A run of oily side chains at one end of a protein poses a chemical problem: a partner must cover them while also satisfying the backbone's hydrogen bonds and accommodating the charged residues further along. This is the site offered by our target, a winged helix-turn-helix domain-containing protein from Pseudomonadota. The starting binder, a 93-residue miniprotein, is modelled with its third strand paired alongside the target's N-terminal stretch and its helices against the hydrophobic side chains there. Every structure and outcome here comes from computation, with no laboratory measurement behind it.

Target sequence: RLIFFFIVLVYIEIDTDSYLARVRTAGTEVPITLTLTEFRLLAHMARSPSRVFTRGELLDACMADVSALERTVDSHICRLRKKLEQAGAPGMPEVMRGVGYRLRGVQ

Starting binder: SSFLPKEGKMYPPYPGIEDGGVVYVVFMYVGPSDEPETVEEFVERVRRLVDELPLSEENKRRVVRKILEIMAEIFAEEGYEEEAEELREIIAQ

The two are predicted to dock like this:
């Protein structure tokens, strides 16, 4: 009859025309300063937030240097993850060990 | 984060939302509360939270539906079986 749950909405707004990203809650916003590569990784994953992307897919879609190693993706994801956490969106992108990354599934 | 309670979990609606070159990804953070609500009060609060988002009316309806579908599963998992069914009936409207 009575339930005891809080719910808070957090949303990420990603403007692909202006290359701006922000985390917003309850009428407030925190802009996120991303490098071009970090922005491209975020935007690409955000279109299918629960899809797991391989490092090769992310490299091909998001990084300009075709000679870049797949481990370079890991470094950019690590930096992106810290910036999202600082802006109020912790725990994303998620690593799927042995497969790749997705923006967010159920924890 | 800094204002999010520690006992919560983050749940994204599926799929992400894209509108005119802007991608919106809406996540819900859910956890236990000391403040009791009826299912009807909870649904009304969800609708108000979504209404504040800069989304089209169609996308607002999609986000509400997705949030409530996930919450019905959470209610059932946490032992609120009757409340989960009440929520599912509301969703079917």
């Amino acid at each position: 009859r009575l339930i005891f749950f809080f719910i808070v909405l957090v949303y990420i707004e990603i403007d692909t025309d202006s290359y701006l990203a922000r985390v917003r809650t309850a009428g407030t916003e925190v802009p996120i300063t991303l490098t071009l590569t970090e922005f491209r990784l975020l935007a690409h994953m955000a279109r299918s937030p629960s899809r797991v992307f391989t490092r090769g897919e992310l490299l091909d879609a998001c990084m300009a240097d075709v000679s870049a190693l797949e481990r370079t993706v890991d470094s950019h994801i690590c930096r992106l993850r810290k910036k999202l956490e600082q802006a109020g969106a912790p725990g994303m992108p998620e690593v799927m060990r042995g497969v790749g990354y997705r923006l967010r599934g159920v924890q | 984060s800094s204002f999010l309670p520690k006992e919560g979990k983050m749940y994204p609606p599926y799929p992400g939302i894209e509108d005119g070159g802007v991608v919106y990804v809406v996540f819900m953070y859910v956890g236990p509360s000391d403040e009791p609500e009826t299912v009807e009060e909870f649904v009304e609060r969800v609708r108000r939270l979504v209404d504040e988002l800069p989304l089209s009316e169609e996308n607002k309806r999609r986000v509400v539906r997705k949030i409530l579908e996930i919450m019905a599963e959470i209610f059932a998992e946490e032992g609120y079986e009757e409340e989960a069914e009440e929520l599912r009936e509301i969703i079917a409207q």

Each mutant is made from the best design so far and compared with it. All mutations are in the binder.

## Mutant 1: Phe27Glu

Q: Binder Phe27, in the third strand, pairs its backbone with target Val10 and packs against Ile12, Met92, Leu103 and Arg104. Is Phe27Glu predicted to be good or bad for binding?

A: Neither, so the starting design stays. Glutamate keeps the backbone pairing and forms a salt bridge with target Arg104, but loses Ile12 and Leu103. The charge pair may offset the lost hydrophobic packing.

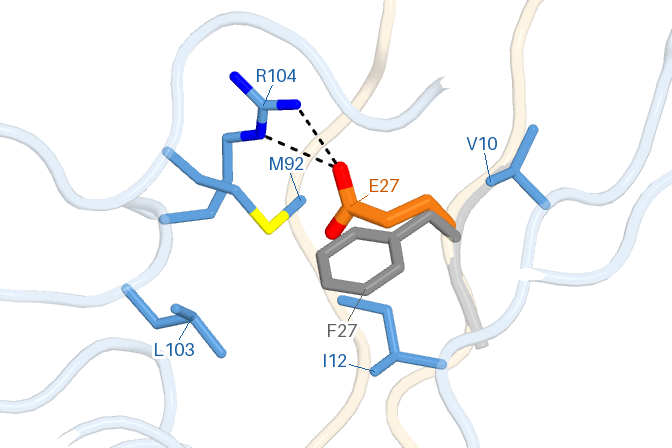
Phe27Glu with target Val10, Ile12, Met92, Leu103 and Arg104; close-ups show the old side chain gray, the new one orange and target residues blue. The close-ups each come from a single predicted structure, whose polar contacts are dashed; some don't hold up in repeat predictions, and the text doesn't count them.

## Mutant 2: Val22Ile

Q: Binder Val22, early in the same strand, lies against target Glu13 and Asp15. Would ordering Val22Ile give me a better predicted binder?

A: Yes, and it becomes the best design so far. Isoleucine touches the same two residues, while binder Pro13 gains contact with target Arg104, and binder Phe27 with target Val10. The longer side chain may cover the acidic pair's carbon atoms more fully.

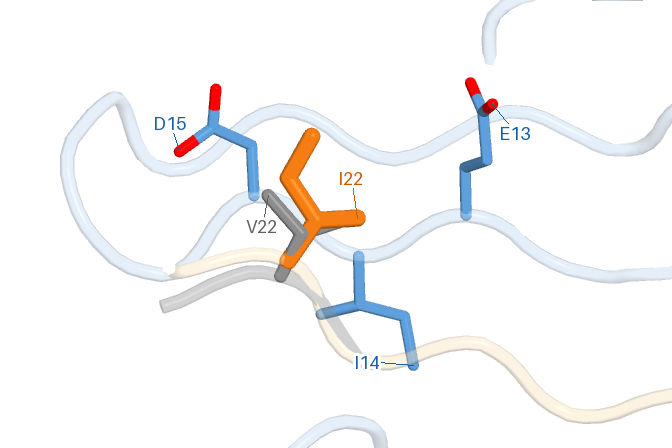
Val22Ile beside target Glu13, Ile14 and Asp15.

## Mutant 3: Glu37Met

Q: Binder Glu37, in the loop after that strand, makes a backbone-to-backbone hydrogen bond with target Ile3. How would Glu37Met change the modelled interaction?

A: It likely wouldn't, and we keep glutamate. Methionine makes the same bond and adds no packing of its own. A backbone contact probably depends little on the side chain.

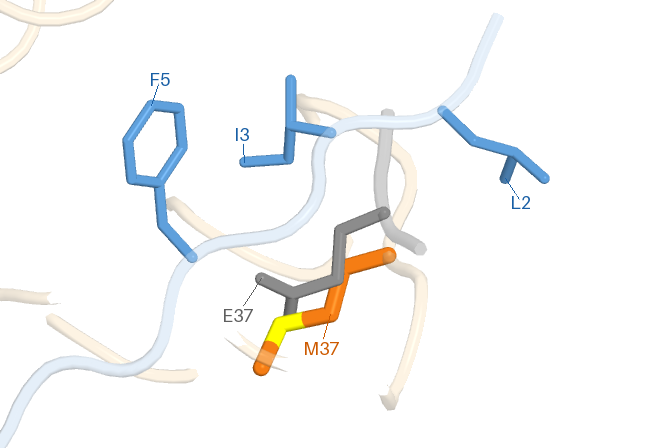
Glu37Met near target Leu2, Ile3 and Phe5.

## Mutant 4: Glu35Ser

Q: Binder Glu35, in the same loop, only grazes target Ile3 and Phe4. Is Glu35Ser expected to help or hurt binding?

A: Neither, and it is set aside. Serine just brushes target Ile3, suggesting that there is little here to gain or lose by shortening the side chain.

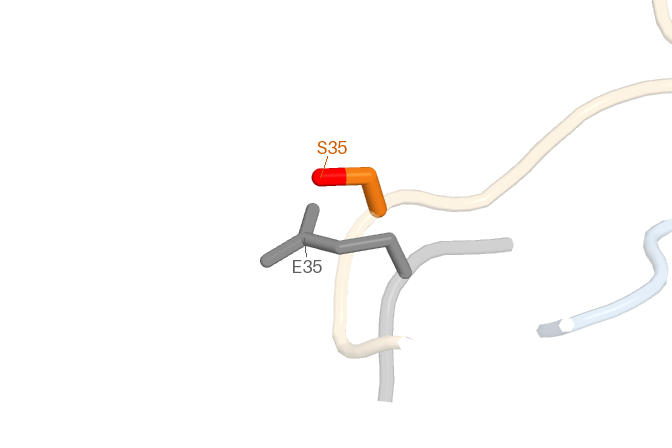
Glu35Ser, with no target residue close enough to draw.

## Mutant 5: Glu37Leu

Q: Binder Glu37 holds target Ile3 through the backbone alone. Would ordering Glu37Leu get me a better binder, as predicted?

A: No, an equivalent one, so glutamate stays. Leucine keeps the bond and adds packing on target Ile3, but binder Arg45 and Met71 lose their contacts with target Phe5. These changes may cancel, or this side chain may simply matter little.

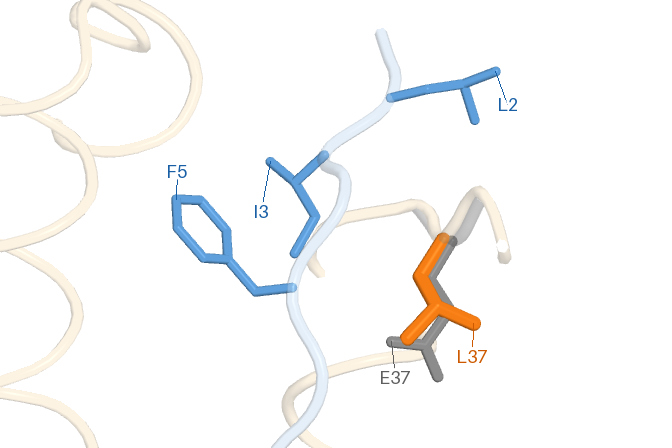
Glu37Leu near target Leu2, Ile3 and Phe5.

## Mutant 6: Ser33Ile

Q: Binder Ser33, just past the third strand, bonds backbone to backbone with target Phe4 and touches Phe5 and Phe6. What would Ser33Ile do to the predicted interaction?

A: It would weaken it, so serine stays. Isoleucine keeps those contacts and adds packing on target Phe4, while binder Val30 shifts from target Ile7 to Phe5. A bulky, branched residue may crowd this spot despite its hydrophobic surroundings.

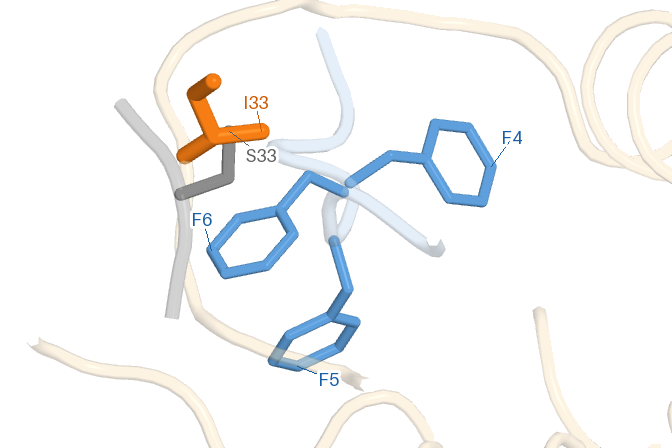
Ser33Ile among target Phe4, Phe5 and Phe6.

## Mutant 7: Val30Tyr

Q: Binder Val30, late in the third strand, rests on target Ile7. Good or bad for computed binding: Val30Tyr?

A: Bad, and valine is kept. Tyrosine makes only glancing contact with target Phe6 and Ile7. The ring probably cannot fit where the compact valine sits, so the larger residue packs less well.

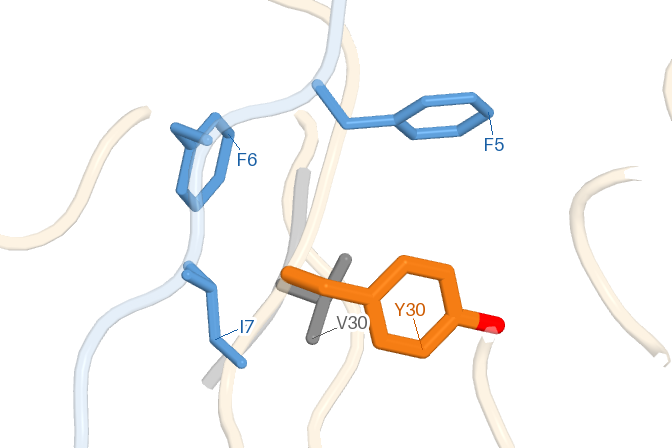
Val30Tyr beside target Phe5, Phe6 and Ile7.

## Mutant 8: Val23Ile

Q: Binder Val23 pairs its strand backbone with target Ile14 and touches Ala46 and Arg47 on a target helix. Should I expect a better binder from ordering Val23Ile?

A: Yes, a better predicted binder, and we carry it forward alongside Val22Ile. Isoleucine keeps these contacts and adds packing on target Ile14, Thr16 and Ala43. Its extra carbon appears to fill space between the target's strand and helix, while retaining the branched shape that suits strands.

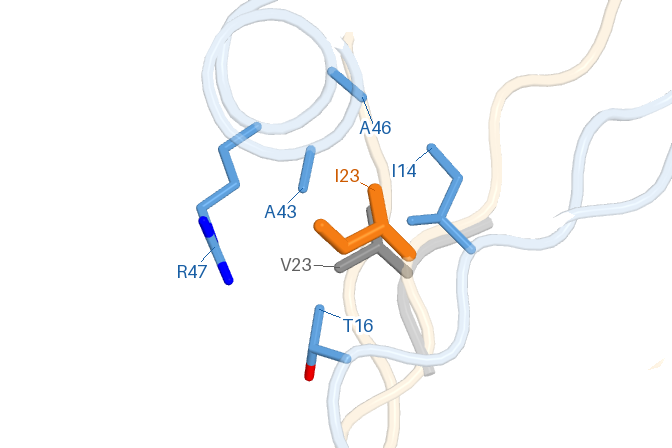
Val23Ile with target Ile14, Thr16, Ala43, Ala46 and Arg47.

## Mutant 9: Ile22Lys

Q: In the best design so far, binder Ile22 packs against target Asp15. How would Ile22Lys alter the modelled interaction?

A: It likely wouldn't, so isoleucine remains. Lysine lies along target Glu13 and Asp15 and forms a salt bridge with Glu13. Both residues reach further than valine, which may be what counts, and the charge pair may only repay the cost of displacing water.

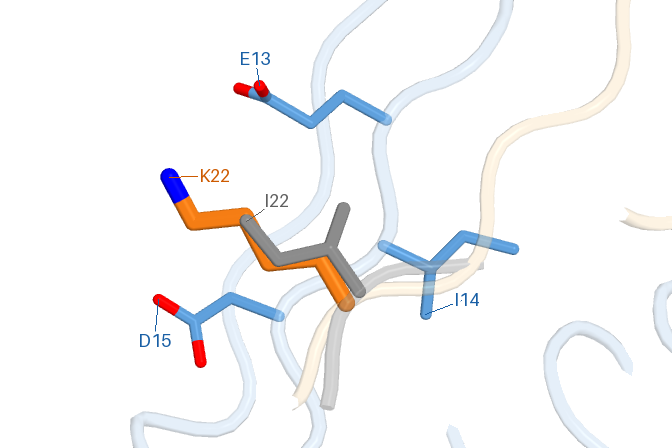
Ile22Lys beside target Glu13, Ile14 and Asp15.

## Mutant 10: Gly16Pro

Q: Binder Gly16 sits in a loop, at the edge of contact with target Ala46, Arg47 and Pro49. Is Gly16Pro good or bad for predicted binding?

A: Neither, and glycine stays. Proline settles against target Arg47 and Pro49, but binder Ile23 loses touch with target Ala46. The loop may be trading one contact for another.

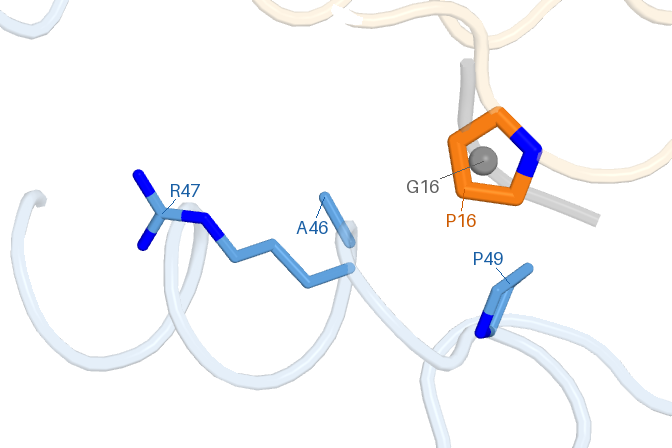
Gly16Pro near target Ala46, Arg47 and Pro49.

## Mutant 11: Ile23Ser

Q: Binder Ile23 pairs with target Ile14 and packs against it, Thr16, Ala43, Ala46 and Arg47. Would an order of Ile23Ser bring a better predicted binder?

A: No, a worse one, so isoleucine is kept. Serine preserves the backbone bond but touches only target Ile14. Together with the valine result, this suggests that the pocket needs filling with hydrophobic bulk.

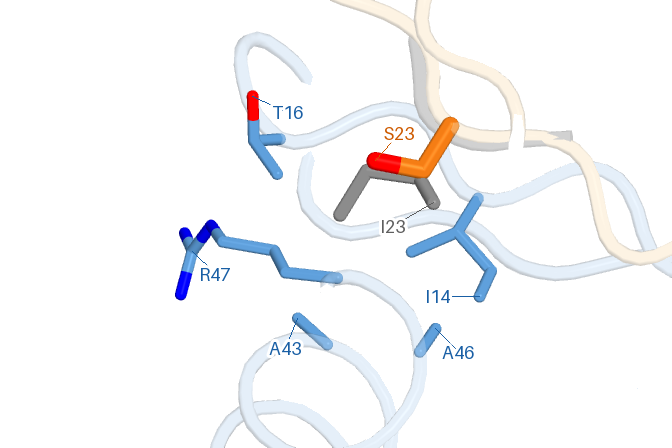
Ile23Ser with target Ile14, Thr16, Ala43, Ala46 and Arg47.

## Mutant 12: Phe75Met

Q: Binder Phe75, on the second helix, covers target Ile3 and Phe5. How is Phe75Met expected to change the interaction?

A: It likely wouldn't change it, and we keep phenylalanine. Methionine retains target Phe5 but loses Ile3. A flexible hydrophobic chain seems adequate, perhaps because several other binder residues also cover Ile3.

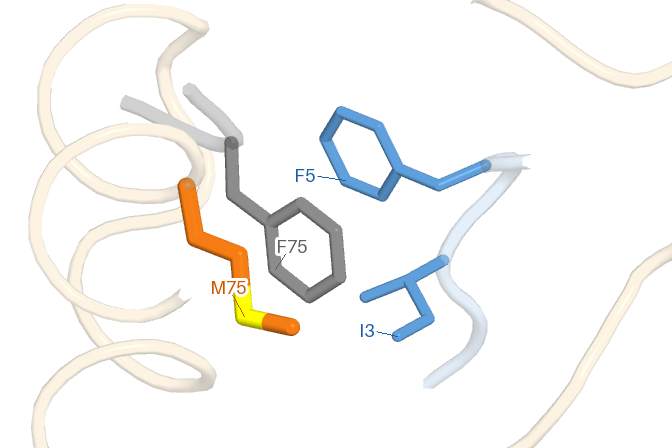
Phe75Met against target Ile3 and Phe5.

## Mutant 13: Tyr80Trp

Q: Binder Tyr80, in the loop after the second helix, also packs on target Ile3 and Phe5. Good or bad for modelled binding: Tyr80Trp?

A: Bad, so tyrosine stays. Tryptophan keeps target Ile3 but exchanges Phe5 for Phe4. The double ring may be too large to join the cluster of binder side chains around Phe5.

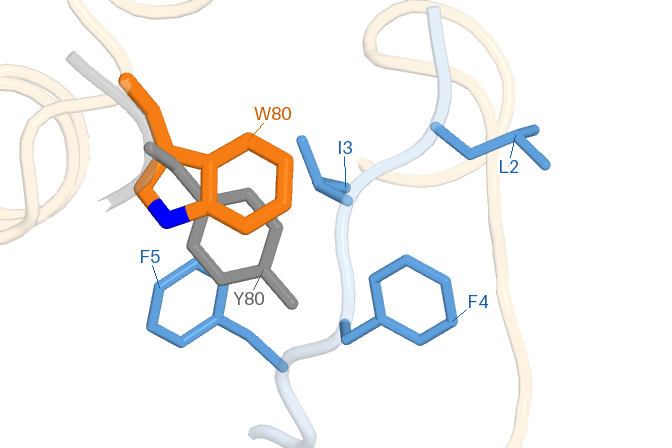
Tyr80Trp near target Leu2, Ile3, Phe4 and Phe5.

## Mutant 14: Pro36Asn

Q: Binder Pro36, a loop residue, lies against target Leu2 and Phe4. If I ordered Pro36Asn, would the predicted binder be better?

A: No, worse, and proline is retained. Asparagine touches the same two residues, so its partners don't explain the drop. Proline's ring may hold the loop in a shape that suits the neighbouring backbone bonds.

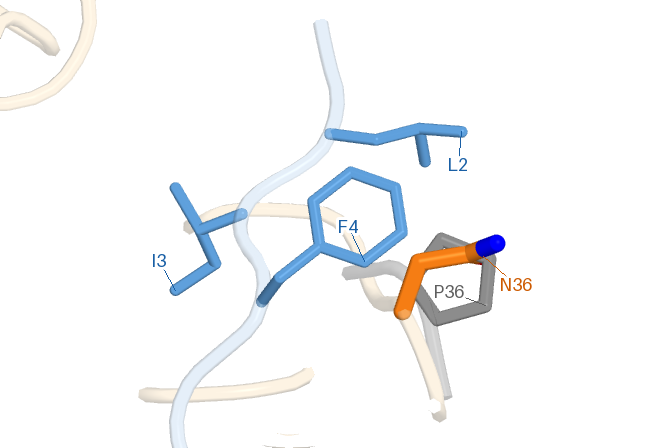
Pro36Asn beside target Leu2, Ile3 and Phe4.

## Mutant 15: Glu82Ala

Q: Binder Glu82, on the third helix, has no lasting contact with the target. How would Glu82Ala affect the computed interaction?

A: It likely wouldn't, and the mutation is dropped. Alanine touches target Arg1, but a small contact at the tip of the chain probably contributes little.

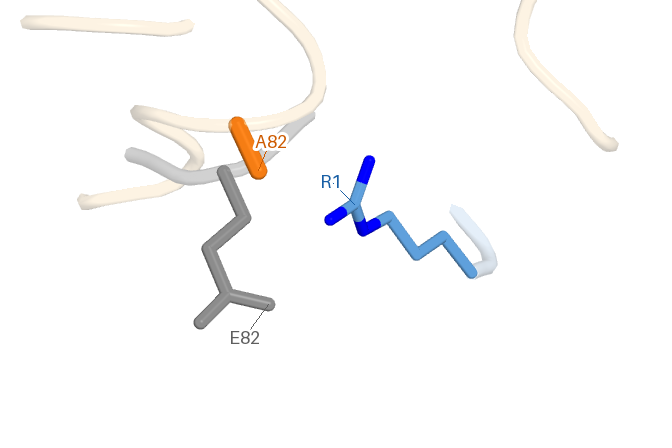
Glu82Ala near target Arg1.

## Mutant 16: Glu82Gln

Q: Glu82Gln replaces the same binder glutamate, which makes no stable target contact, with its uncharged amide. Is that good or bad for predicted binding?

A: Neither, so glutamate stays. Glutamine finds no consistent partner either. As with alanine, removing this charge appears unimportant.

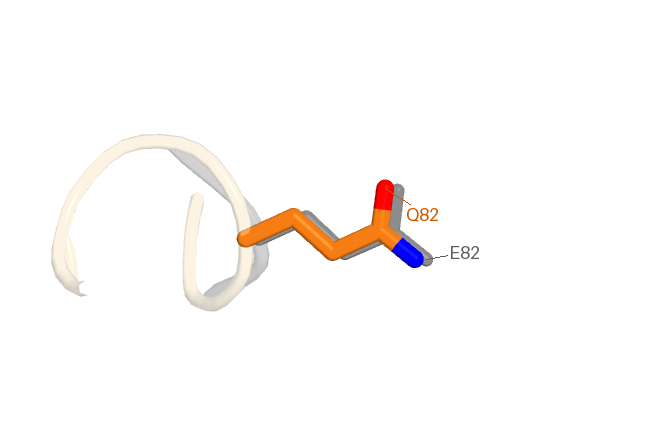
Glu82Gln, with the old binder laid onto the new pose and no target residue close enough to draw.

## Mutant 17: Tyr24Arg

Q: Binder Tyr24, in the third strand, lies across target Tyr11 and Glu13. Would ordering Tyr24Arg be expected to give me a better binder?

A: Yes, a better predicted binder, and the mutation joins Val22Ile and Val23Ile. Arginine packs on target Tyr11 and hydrogen-bonds to it, while binder Ile22 regains contact with target Glu13. The new bond may explain the gain. Positive charge may also suit this acidic neighbourhood, although arginine forms no salt bridge with Glu13 in this model.

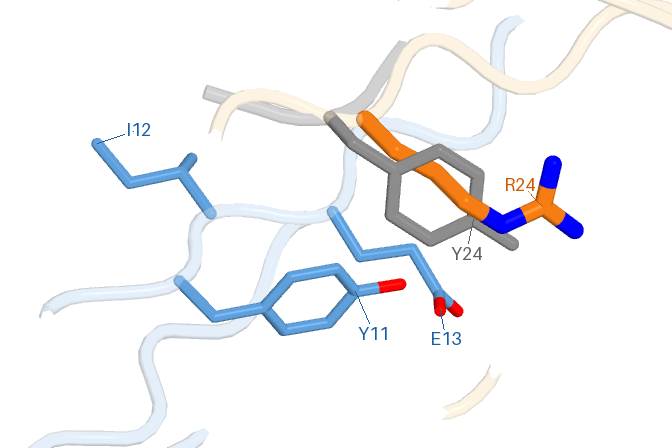
Tyr24Arg beside target Tyr11, Ile12 and Glu13.

## Mutant 18: Pro36Leu

Q: Binder Pro36 still rests on target Leu2 and Phe4. How would Pro36Leu change the predicted interaction?

A: It would weaken it, so proline stays. Leucine touches both residues, while binder Leu4 loses target Thr25 and Pro90, and binder Met10 loses target Met92. Polar and hydrophobic replacements both fare worse, which points to proline's shape and stiffness as the likely asset.

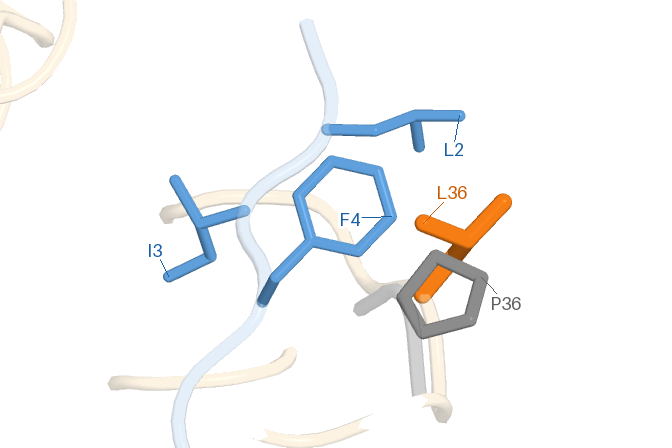
Pro36Leu beside target Leu2, Ile3 and Phe4.

## Mutant 19: Glu52Asp

Q: Binder Glu52, on the first helix, makes a salt bridge and a backbone hydrogen bond with the target's Arg24. Is Glu52Asp modelled as good or bad for binding?

A: Neither, and glutamate is kept. Aspartate preserves both interactions, presumably because the target's flexible arginine can reach either acid.

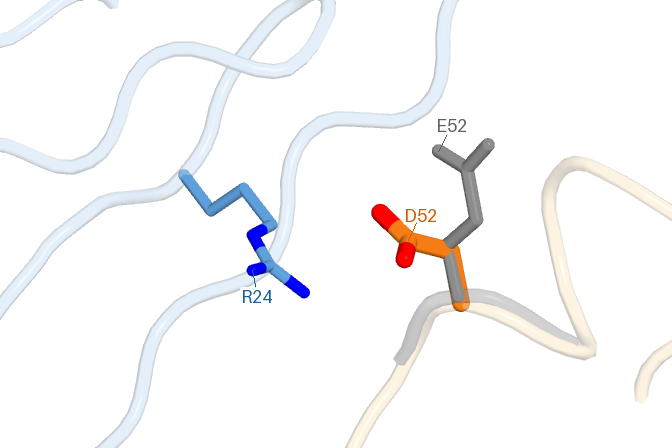
Glu52Asp with target Arg24.

## The best design overall

The best design is mutant 17, carrying Val22Ile+Val23Ile+Tyr24Arg. It is predicted to bind far better than the starting design, and its interface is modelled with confidence.

Final binder: SSFLPKEGKMYPPYPGIEDGGIIRVVFMYVGPSDEPETVEEFVERVRRLVDELPLSEENKRRVVRKILEIMAEIFAEEGYEEEAEELREIIAQ

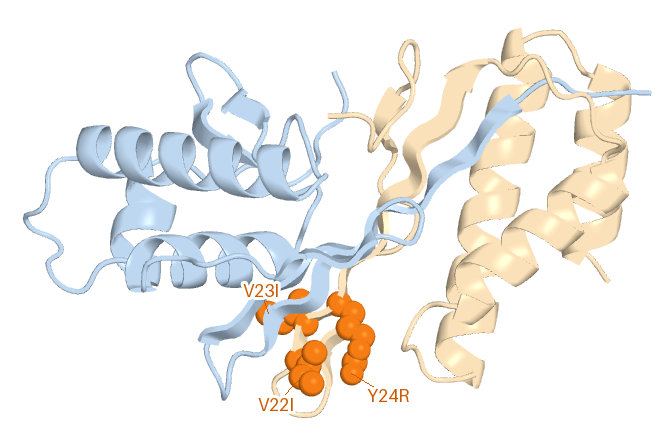
The whole final complex, with the target pale blue, the binder pale orange and the side chains that differ from the start as orange spheres.

## What this target wants

The predictions favor a binder that pairs with the target's backbone from Ile3 to Thr16, through binder positions 21, 23, 25, 27, 29, 31, 33 and 37. Binder Phe42, Met71, Ile74, Phe75 and Tyr80 supply a hydrophobic cover for target Ile3 and Phe5.

The gains cluster at the start of the binder's third strand. Position 23 favors isoleucine, filling the space beside target Ile14, Ala43 and Ala46. Position 22, over target Glu13 and Asp15, favors more reach than valine offers, with isoleucine and lysine about equal. Position 24 favors arginine, which both packs on target Tyr11 and hydrogen-bonds to it.

Near the target's N-terminus, the predictions favor keeping the binder's compact Val30, small Ser33, rigid Pro36 and single-ringed Tyr80. They argue against the bulkier replacements tried there, against giving up that proline, and against shrinking position 23 to serine. Binder positions 16, 27, 35, 37, 52, 75 and 82 tolerate the substitutions tried without gaining from them. An added contact or salt bridge is therefore not enough, by itself, to expect tighter binding.